Student: Which surface of the target does this binder cover?

Tutor: The target is the B30.2/SPRY domain of rat Ret finger protein-like 4A. The 84-residue minibinder lies along a strand near its N-terminus and reaches onto neighbouring loops and strands. All the structures and binding effects we discuss are computed, not measured.

Student: Here is the target sequence: EPQLNFILTMDPSMKIFQVNMILDVDTAQNNLIISEDLRSVYHTSQTQDRKKCAERFDPSPCVLGSSRFTSGCHYWEVVVGTSKEWDIGICKESINRQEVVYLSEKKGFWTVGVRNEEVYAASTDPLTVLLVNPRLHRVGIFLDLLEKSVSFWDLGDGSHIYTFLEIPDTEPFRPFFSPANTYPDEEQVISICPVMNPS

And the starting binder, our first reference: MRLLELGRARVETGDRLIFFLDENLNVWVRINDDPVIPLSEFARYYGVRGRVFRRRRGLSIRVFVELQFPNGRVIEFYFFKRLQ

In silico complex, binder last:
Amino acid sequence: EPQLNFILTMDPSMKIFQVNMILDVDTAQNNLIISEDLRSVYHTSQTQDRKKCAERFDPSPCVLGSSRFTSGCHYWEVVVGTSKEWDIGICKESINRQEVVYLSEKKGFWTVGVRNEEVYAASTDPLTVLLVNPRLHRVGIFLDLLEKSVSFWDLGDGSHIYTFLEIPDTEPFRPFFSPANTYPDEEQVISICPVMNPS
Amino acid sequence: MRLLELGRARVETGDRLIFFLDENLNVWVRINDDPVIPLSEFARYYGVRGRVFRRRRGLSIRVFVELQFPNGRVIEFYFFKRLQ
Repeated sequence: EPQLNFILTMDPSMKIFQVNMILDVDTAQNNLIISEDLRSVYHTSQTQDRKKCAERFDPSPCVLGSSRFTSGCHYWEVVVGTSKEWDIGICKESINRQEVVYLSEKKGFWTVGVRNEEVYAASTDPLTVLLVNPRLHRVGIFLDLLEKSVSFWDLGDGSHIYTFLEIPDTEPFRPFFSPANTYPDEEQVISICPVMNPS
Repeated sequence: MRLLELGRARVETGDRLIFFLDENLNVWVRINDDPVIPLSEFARYYGVRGRVFRRRRGLSIRVFVELQFPNGRVIEFYFFKRLQ
């Protein structure tokens, strides 16, 4: 019984909207290590000694990007490399950072991620299991506030991963990152890619 | 005939697809380097049933292309384009 699969491929013009962003250290949960260039993050068992800050996630191992999106189109790329667990996407500005994070649209999270046993999922209610190339290394994220959507792309071959439609436009969105925390003695790094053509 | 590129896709067999919208908001598809064909011929070529839904709002258009397989499986392509 033949079964055909059709896979959307990314529009290269999305890259015109690439944002030069870094991680917002003031939001980073205290078990996260952030690199000196503020683009890479991983989880550690050793709690970091950071200034007390009301914006910081606690206890969930999450951090936000520096950008705050209210209008227009925005694009960024995340290297997930060989990390076995991660969640990336966007969240509302107003999410509660001082409780255990539950990733769902209803809670203000629009994310794609992977956890143990290589199950890729989007943060719908109930979650949507995704068919993703297991060699996924780099993810493109495109936020279109005119269309009210956020879409996720496998940059290895340009294949579509998932699109959230009808996202609310009542408050700003922030880029969202949560690295692996199941194996704290392994550096499972995720990174924001710099803009390829800085001028 | 003027065609606006909506988006691109591929088939698991390796075929490359480009979807287009004409001035009358009809959908056309190019398979590989062949001449463009109407969506209905594209659907027939792959043994699927195709439907198109369009929602135009000012200077933008949302186009949904739904493909239904004989076994009942359905997939949907979503395209968003500004018309200027």

Say whether R62D+I75V in the binder raises binding.

Tutor: It doesn't; predicted binding falls. In the reference, I75 on strand 6 rests against target F6, while R62 on strand 5 only grazes target L146 and E147. Valine offers less surface, and aspartate may repel E147, but the mutant has no reliable pose to show which matters. The reference changes only when a mutant beats it, so both swaps are dropped.

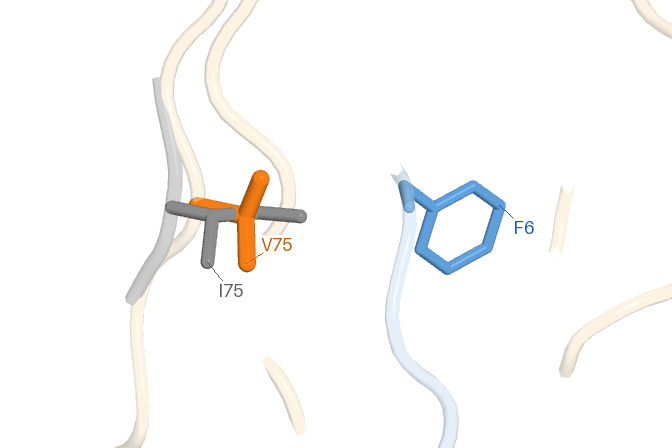
I75V overlaid on the reference pose near target F6, with the old side chain gray, the new one orange and target residues blue. In every panel, a dashed line is a polar contact in that particular model; some don't hold up in repeat predictions, and the text doesn't count them.

Student: Does F42W bind more tightly or more loosely than the reference?

Tutor: More loosely, by prediction. F42, on the binder's first helix, also leans on target F6. The mutant cannot be placed with confidence; perhaps tryptophan's larger ring crowds the side chains gathered there.

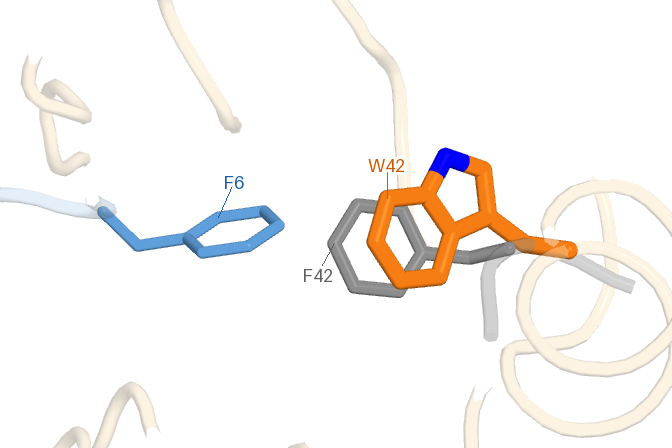
F42W overlaid on the reference pose beside target F6.

Student: Consider F80N. Does it raise, lower or preserve binding?

Tutor: It lowers predicted binding. F80 on strand 6 lies against target E147. Even glutamate has a nonpolar stem for a ring to cover, and small, polar asparagine probably does that poorly, though its own contacts are uncertain.

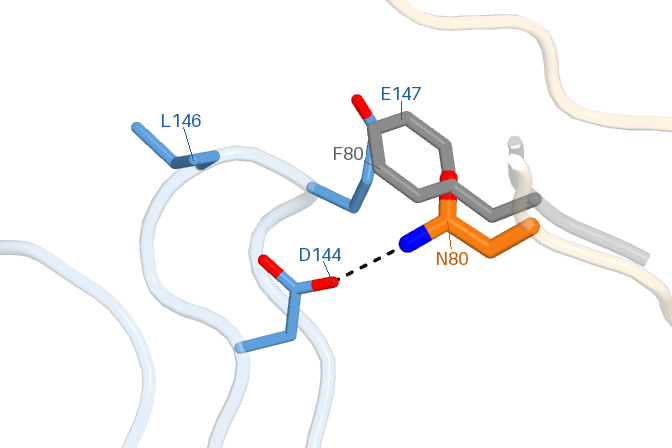
F80N with target D144, L146 and E147.

Student: Say whether F79I+F80I raises binding.

Tutor: It doesn't; modelled binding drops. These strand 6 rings meet target L8 and E147 respectively, and no dependable pose emerges without them. Isoleucine is still hydrophobic, so shape or reach may matter at one or both positions.

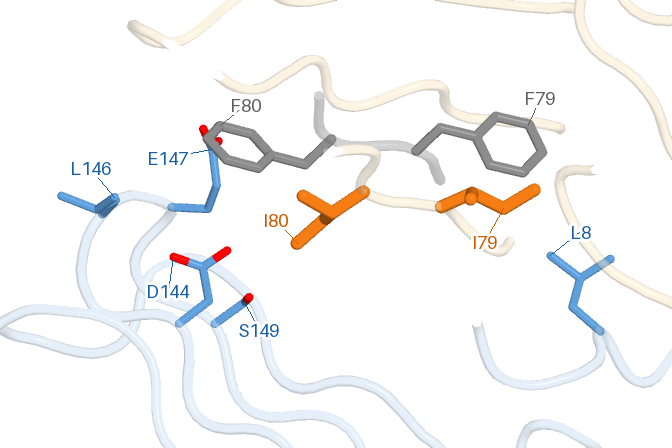
F79I+F80I with target L8, D144, L146, E147 and S149.

Student: Is R10E+R82P tighter or looser than the reference?

Tutor: Looser, as computed. R10 on strand 1 pairs its backbone with target I7, packs against that residue, forms a salt bridge with target D157 and hydrogen-bonds to target S159. R82 on strand 6 touches target L146. The mutant's placement is unclear, but glutamate could repel D157, and proline could distort the strand.

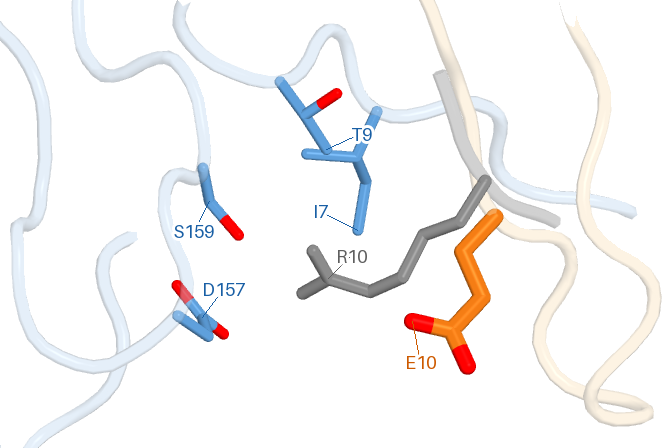
R10E overlaid on the reference pose near target I7, T9, D157 and S159.

Student: Consider F42I+K81L. What happens to binding?

Tutor: It is predicted to weaken. The mutant gives up the helix's ring against target F6 and the salt bridge from K81, on strand 6, to target D11. With no trustworthy pose, either loss could be responsible.

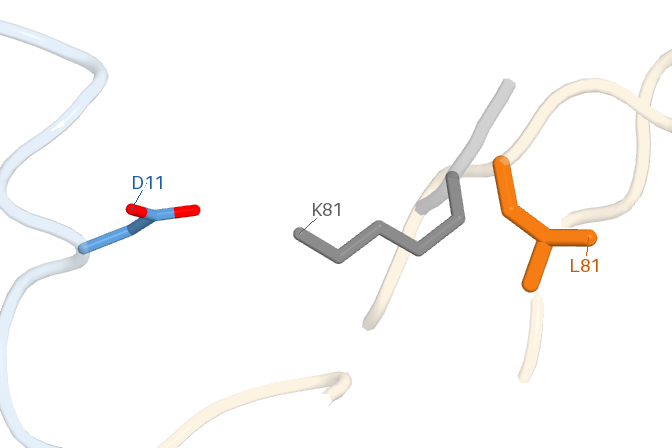
K81L overlaid on the reference pose beside target D11.

Student: Say whether R8T+R10M raises binding.

Tutor: It doesn't; expected binding declines. R8 on strand 1 holds target T9 through backbone hydrogen bonds, which threonine could in principle keep. Methionine, however, cannot reproduce R10's salt bridge to target D157. That is a plausible cause, but the swaps come together and the new contacts are unresolved.

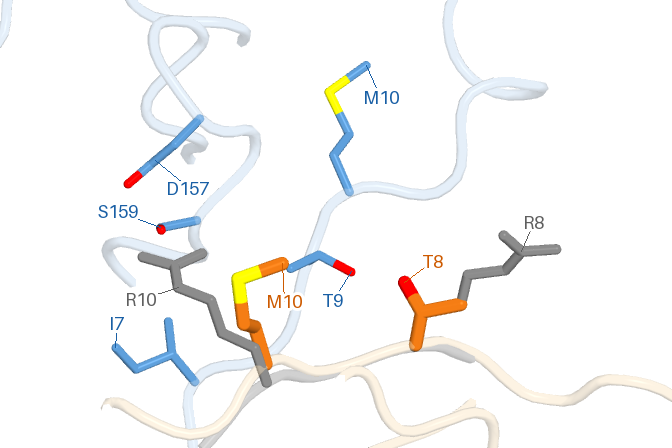
R8T+R10M overlaid on the reference pose near target I7, T9, M10, D157 and S159.

Student: Does R8L+R73F hold the target more tightly or more loosely?

Tutor: More loosely, in the prediction. R73 on strand 6 lies against target Q3 and hydrogen-bonds to target N5 and the backbone of target L4. A phenylalanine side chain cannot make such bonds. Leucine may also have a cost opposite target T9; the mutant's pose is too uncertain to say.

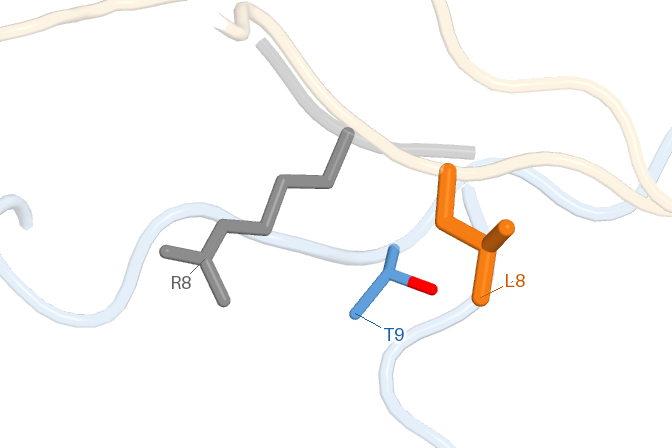
R8L beside target T9.

Student: Consider R10L+R73M. Is binding raised, lowered or preserved?

Tutor: Lowered, as modelled. Both arginines become nonpolar, leaving no side-chain donors for target D157 and S159 at one site, or target L4 and N5 at the other. That may be why no convincing complex forms. The starting binder remains the reference.

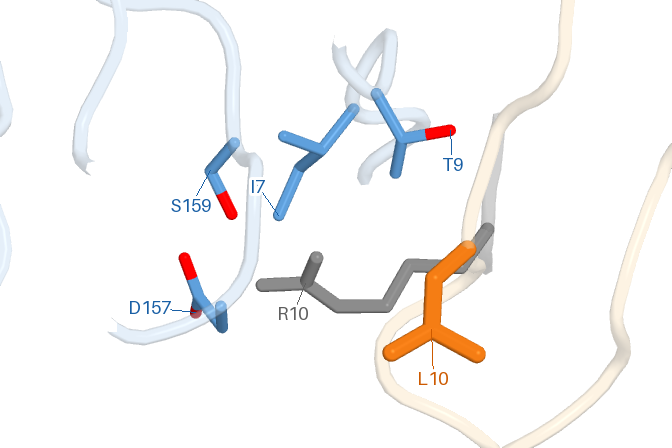
R10L overlaid on the reference pose near target I7, T9, D157 and S159.

Student: Say whether E12N raises binding.

Tutor: It does, by prediction, and this mutant becomes the reference. E12, in the loop after strand 1, contacts only target N5. Asparagine keeps the backbone pairing and packing there, hydrogen-bonds to the backbone of target Q3 and N5, and touches target L4. Binder R73 loses its bond to N5. The shorter amide can donate as well as accept hydrogen bonds, which probably suits this exposed backbone.

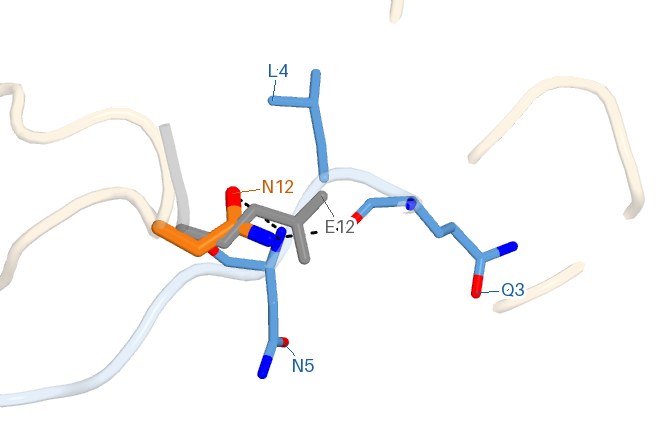
E12N with target Q3, L4 and N5.

Student: Is R8Y+R10E tighter or looser than that reference?

Tutor: Far looser, the prediction says. In the reference, R8 pairs with the backbone of target T9, while R10 packs against T9 and still bonds to target I7, D157 and S159. No credible pose remains. Repulsion between glutamate and D157 is again a suspect, although tyrosine may contribute.

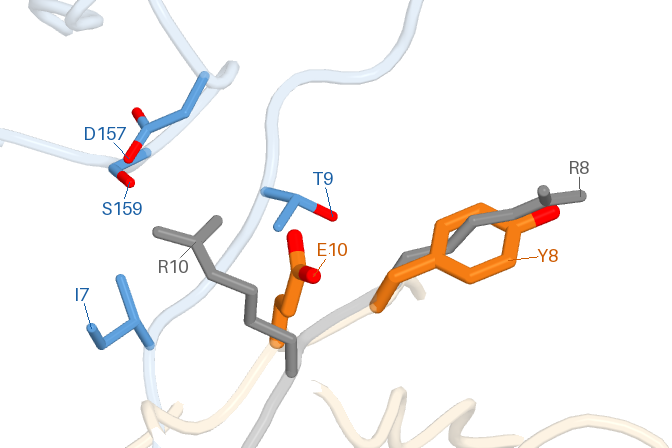
R8Y+R10E overlaid on the reference pose near target I7, T9, D157 and S159.

Student: Consider N71D+F77L. Does it raise, lower or preserve binding?

Tutor: It raises predicted binding greatly, and both swaps carry forward. Binder loop residue 71 skims target Q3 before and after, and L77 on strand 6 meets target F6 and L8 just as phenylalanine does. The contacts don't explain the gain. Leucine might fit more comfortably, but neither swap is tried alone.

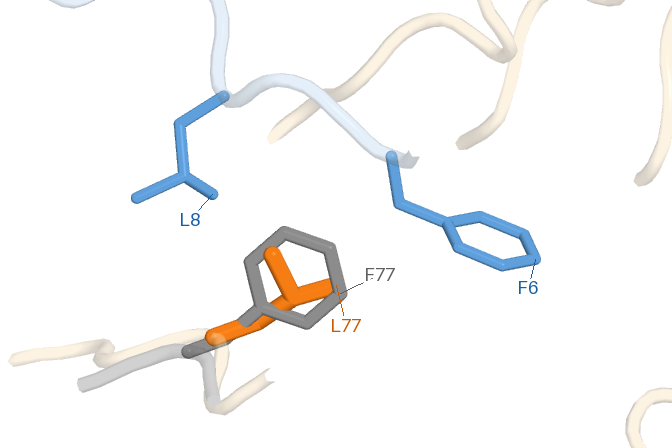
F77L with target F6 and L8.

Student: Say whether I75K+Y78I raises binding.

Tutor: It does, as computed, so both strand 6 swaps join the reference. I75, by now resting on target N5, gives way to a lysine that hydrogen-bonds to the backbone of target F6. Y78 bonds to target E147 and packs against it and target L165, whereas isoleucine only brushes target L8 and L165.

Elsewhere, binder S60 gains a hydrogen bond and R62 a salt bridge to E147, so removing tyrosine may free that acid for other partners. Binder R10 also regains packing with target I7, while binder V11 loses touch with target L4. The credit cannot be divided between the swaps.

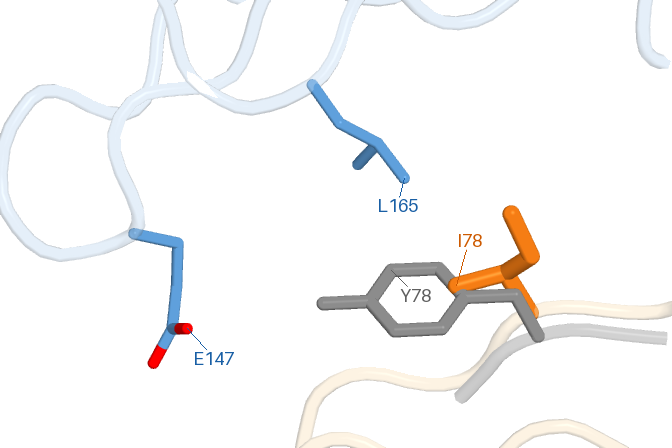
Y78I with target E147 and L165.

Student: Does S60R+F64I bind more tightly or more loosely?

Tutor: More tightly, by prediction, making it the reference. Both positions are on strand 5. Arginine replaces serine's hydrogen bond to target E147 with a salt bridge. I64 hardly reaches target L165, which F64 covers, but binder I78 now settles against target T163 and L165.

Binder R55 also gains a salt bridge to E147, while R62 loses its bonds there and R8 loses a hydrogen bond to target T9. Better charge pairing, repacking or both may account for the improvement.

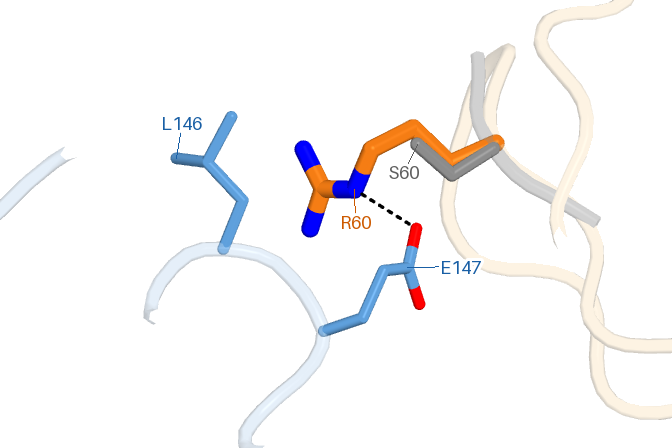
S60R with target L146 and E147.

Student: Consider R10S+R60Y. What does it do to binding?

Tutor: It lowers predicted binding sharply, and the reference stands. Serine is short and tyrosine uncharged, so neither can replace the arginine salt bridges to target D157 and E147 respectively. Losing charge partners at separate sites is a likely explanation, although the mutant has no reliable pose to inspect.

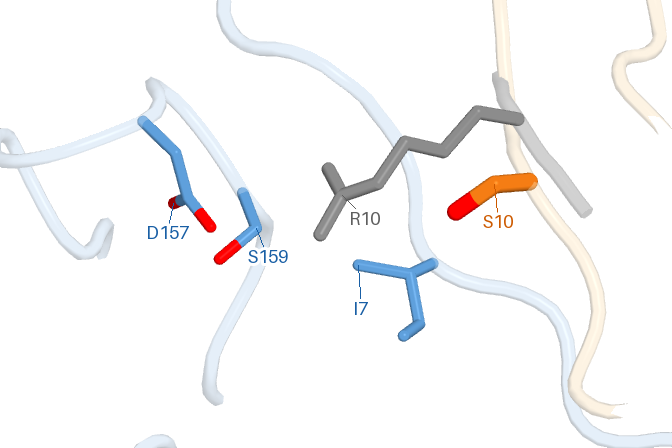
R10S with target I7, D157 and S159.

Student: Which design ranks best overall?

Tutor: The one carrying E12N+S60R+F64I+N71D+I75K+F77L+Y78I. It is predicted to bind far better than the start, with a confidently modelled interface.

Its sequence is: MRLLELGRARVNTGDRLIFFLDENLNVWVRINDDPVIPLSEFARYYGVRGRVFRRRRGLRIRVIVELQFPDGRVKELIFFKRLQ

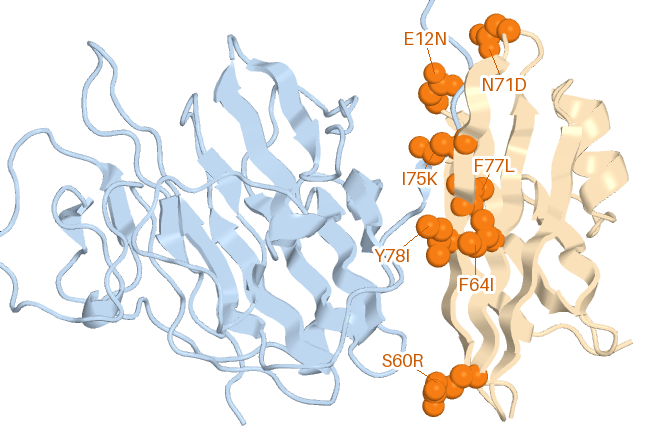
The whole final complex, with the target pale blue, the binder pale orange and side chains that differ from the start as orange spheres.

Student: What does this target want from a binder?

Tutor: The predictions favor backbone pairing from binder positions 8, 10 and 12 to target T9, I7 and N5, with asparagine preferred over glutamate at 12. Hydrophobic side chains cover that strand: binder V11, L17, F42, Y46, L67, F69 and L77 surround target F6, while binder A9, L77 and F79 meet target L8. At the rim, binder D71, R73 and K75 supply hydrogen bonds, and I78 covers target T163 and L165.

They also favor arginines facing the target's acids. In the final complex, binder R10 pairs with D157, R55 and R60 with E147, and R55 and R62 with E166.

They disfavor tryptophan at binder position 42 and asparagine at 80, each tried alone. Every mutant replacing R10 or R73 also ranks lower, though always alongside another swap. The safest reading is to keep F42, F80 and those arginines, and to avoid placing acids opposite the target's own.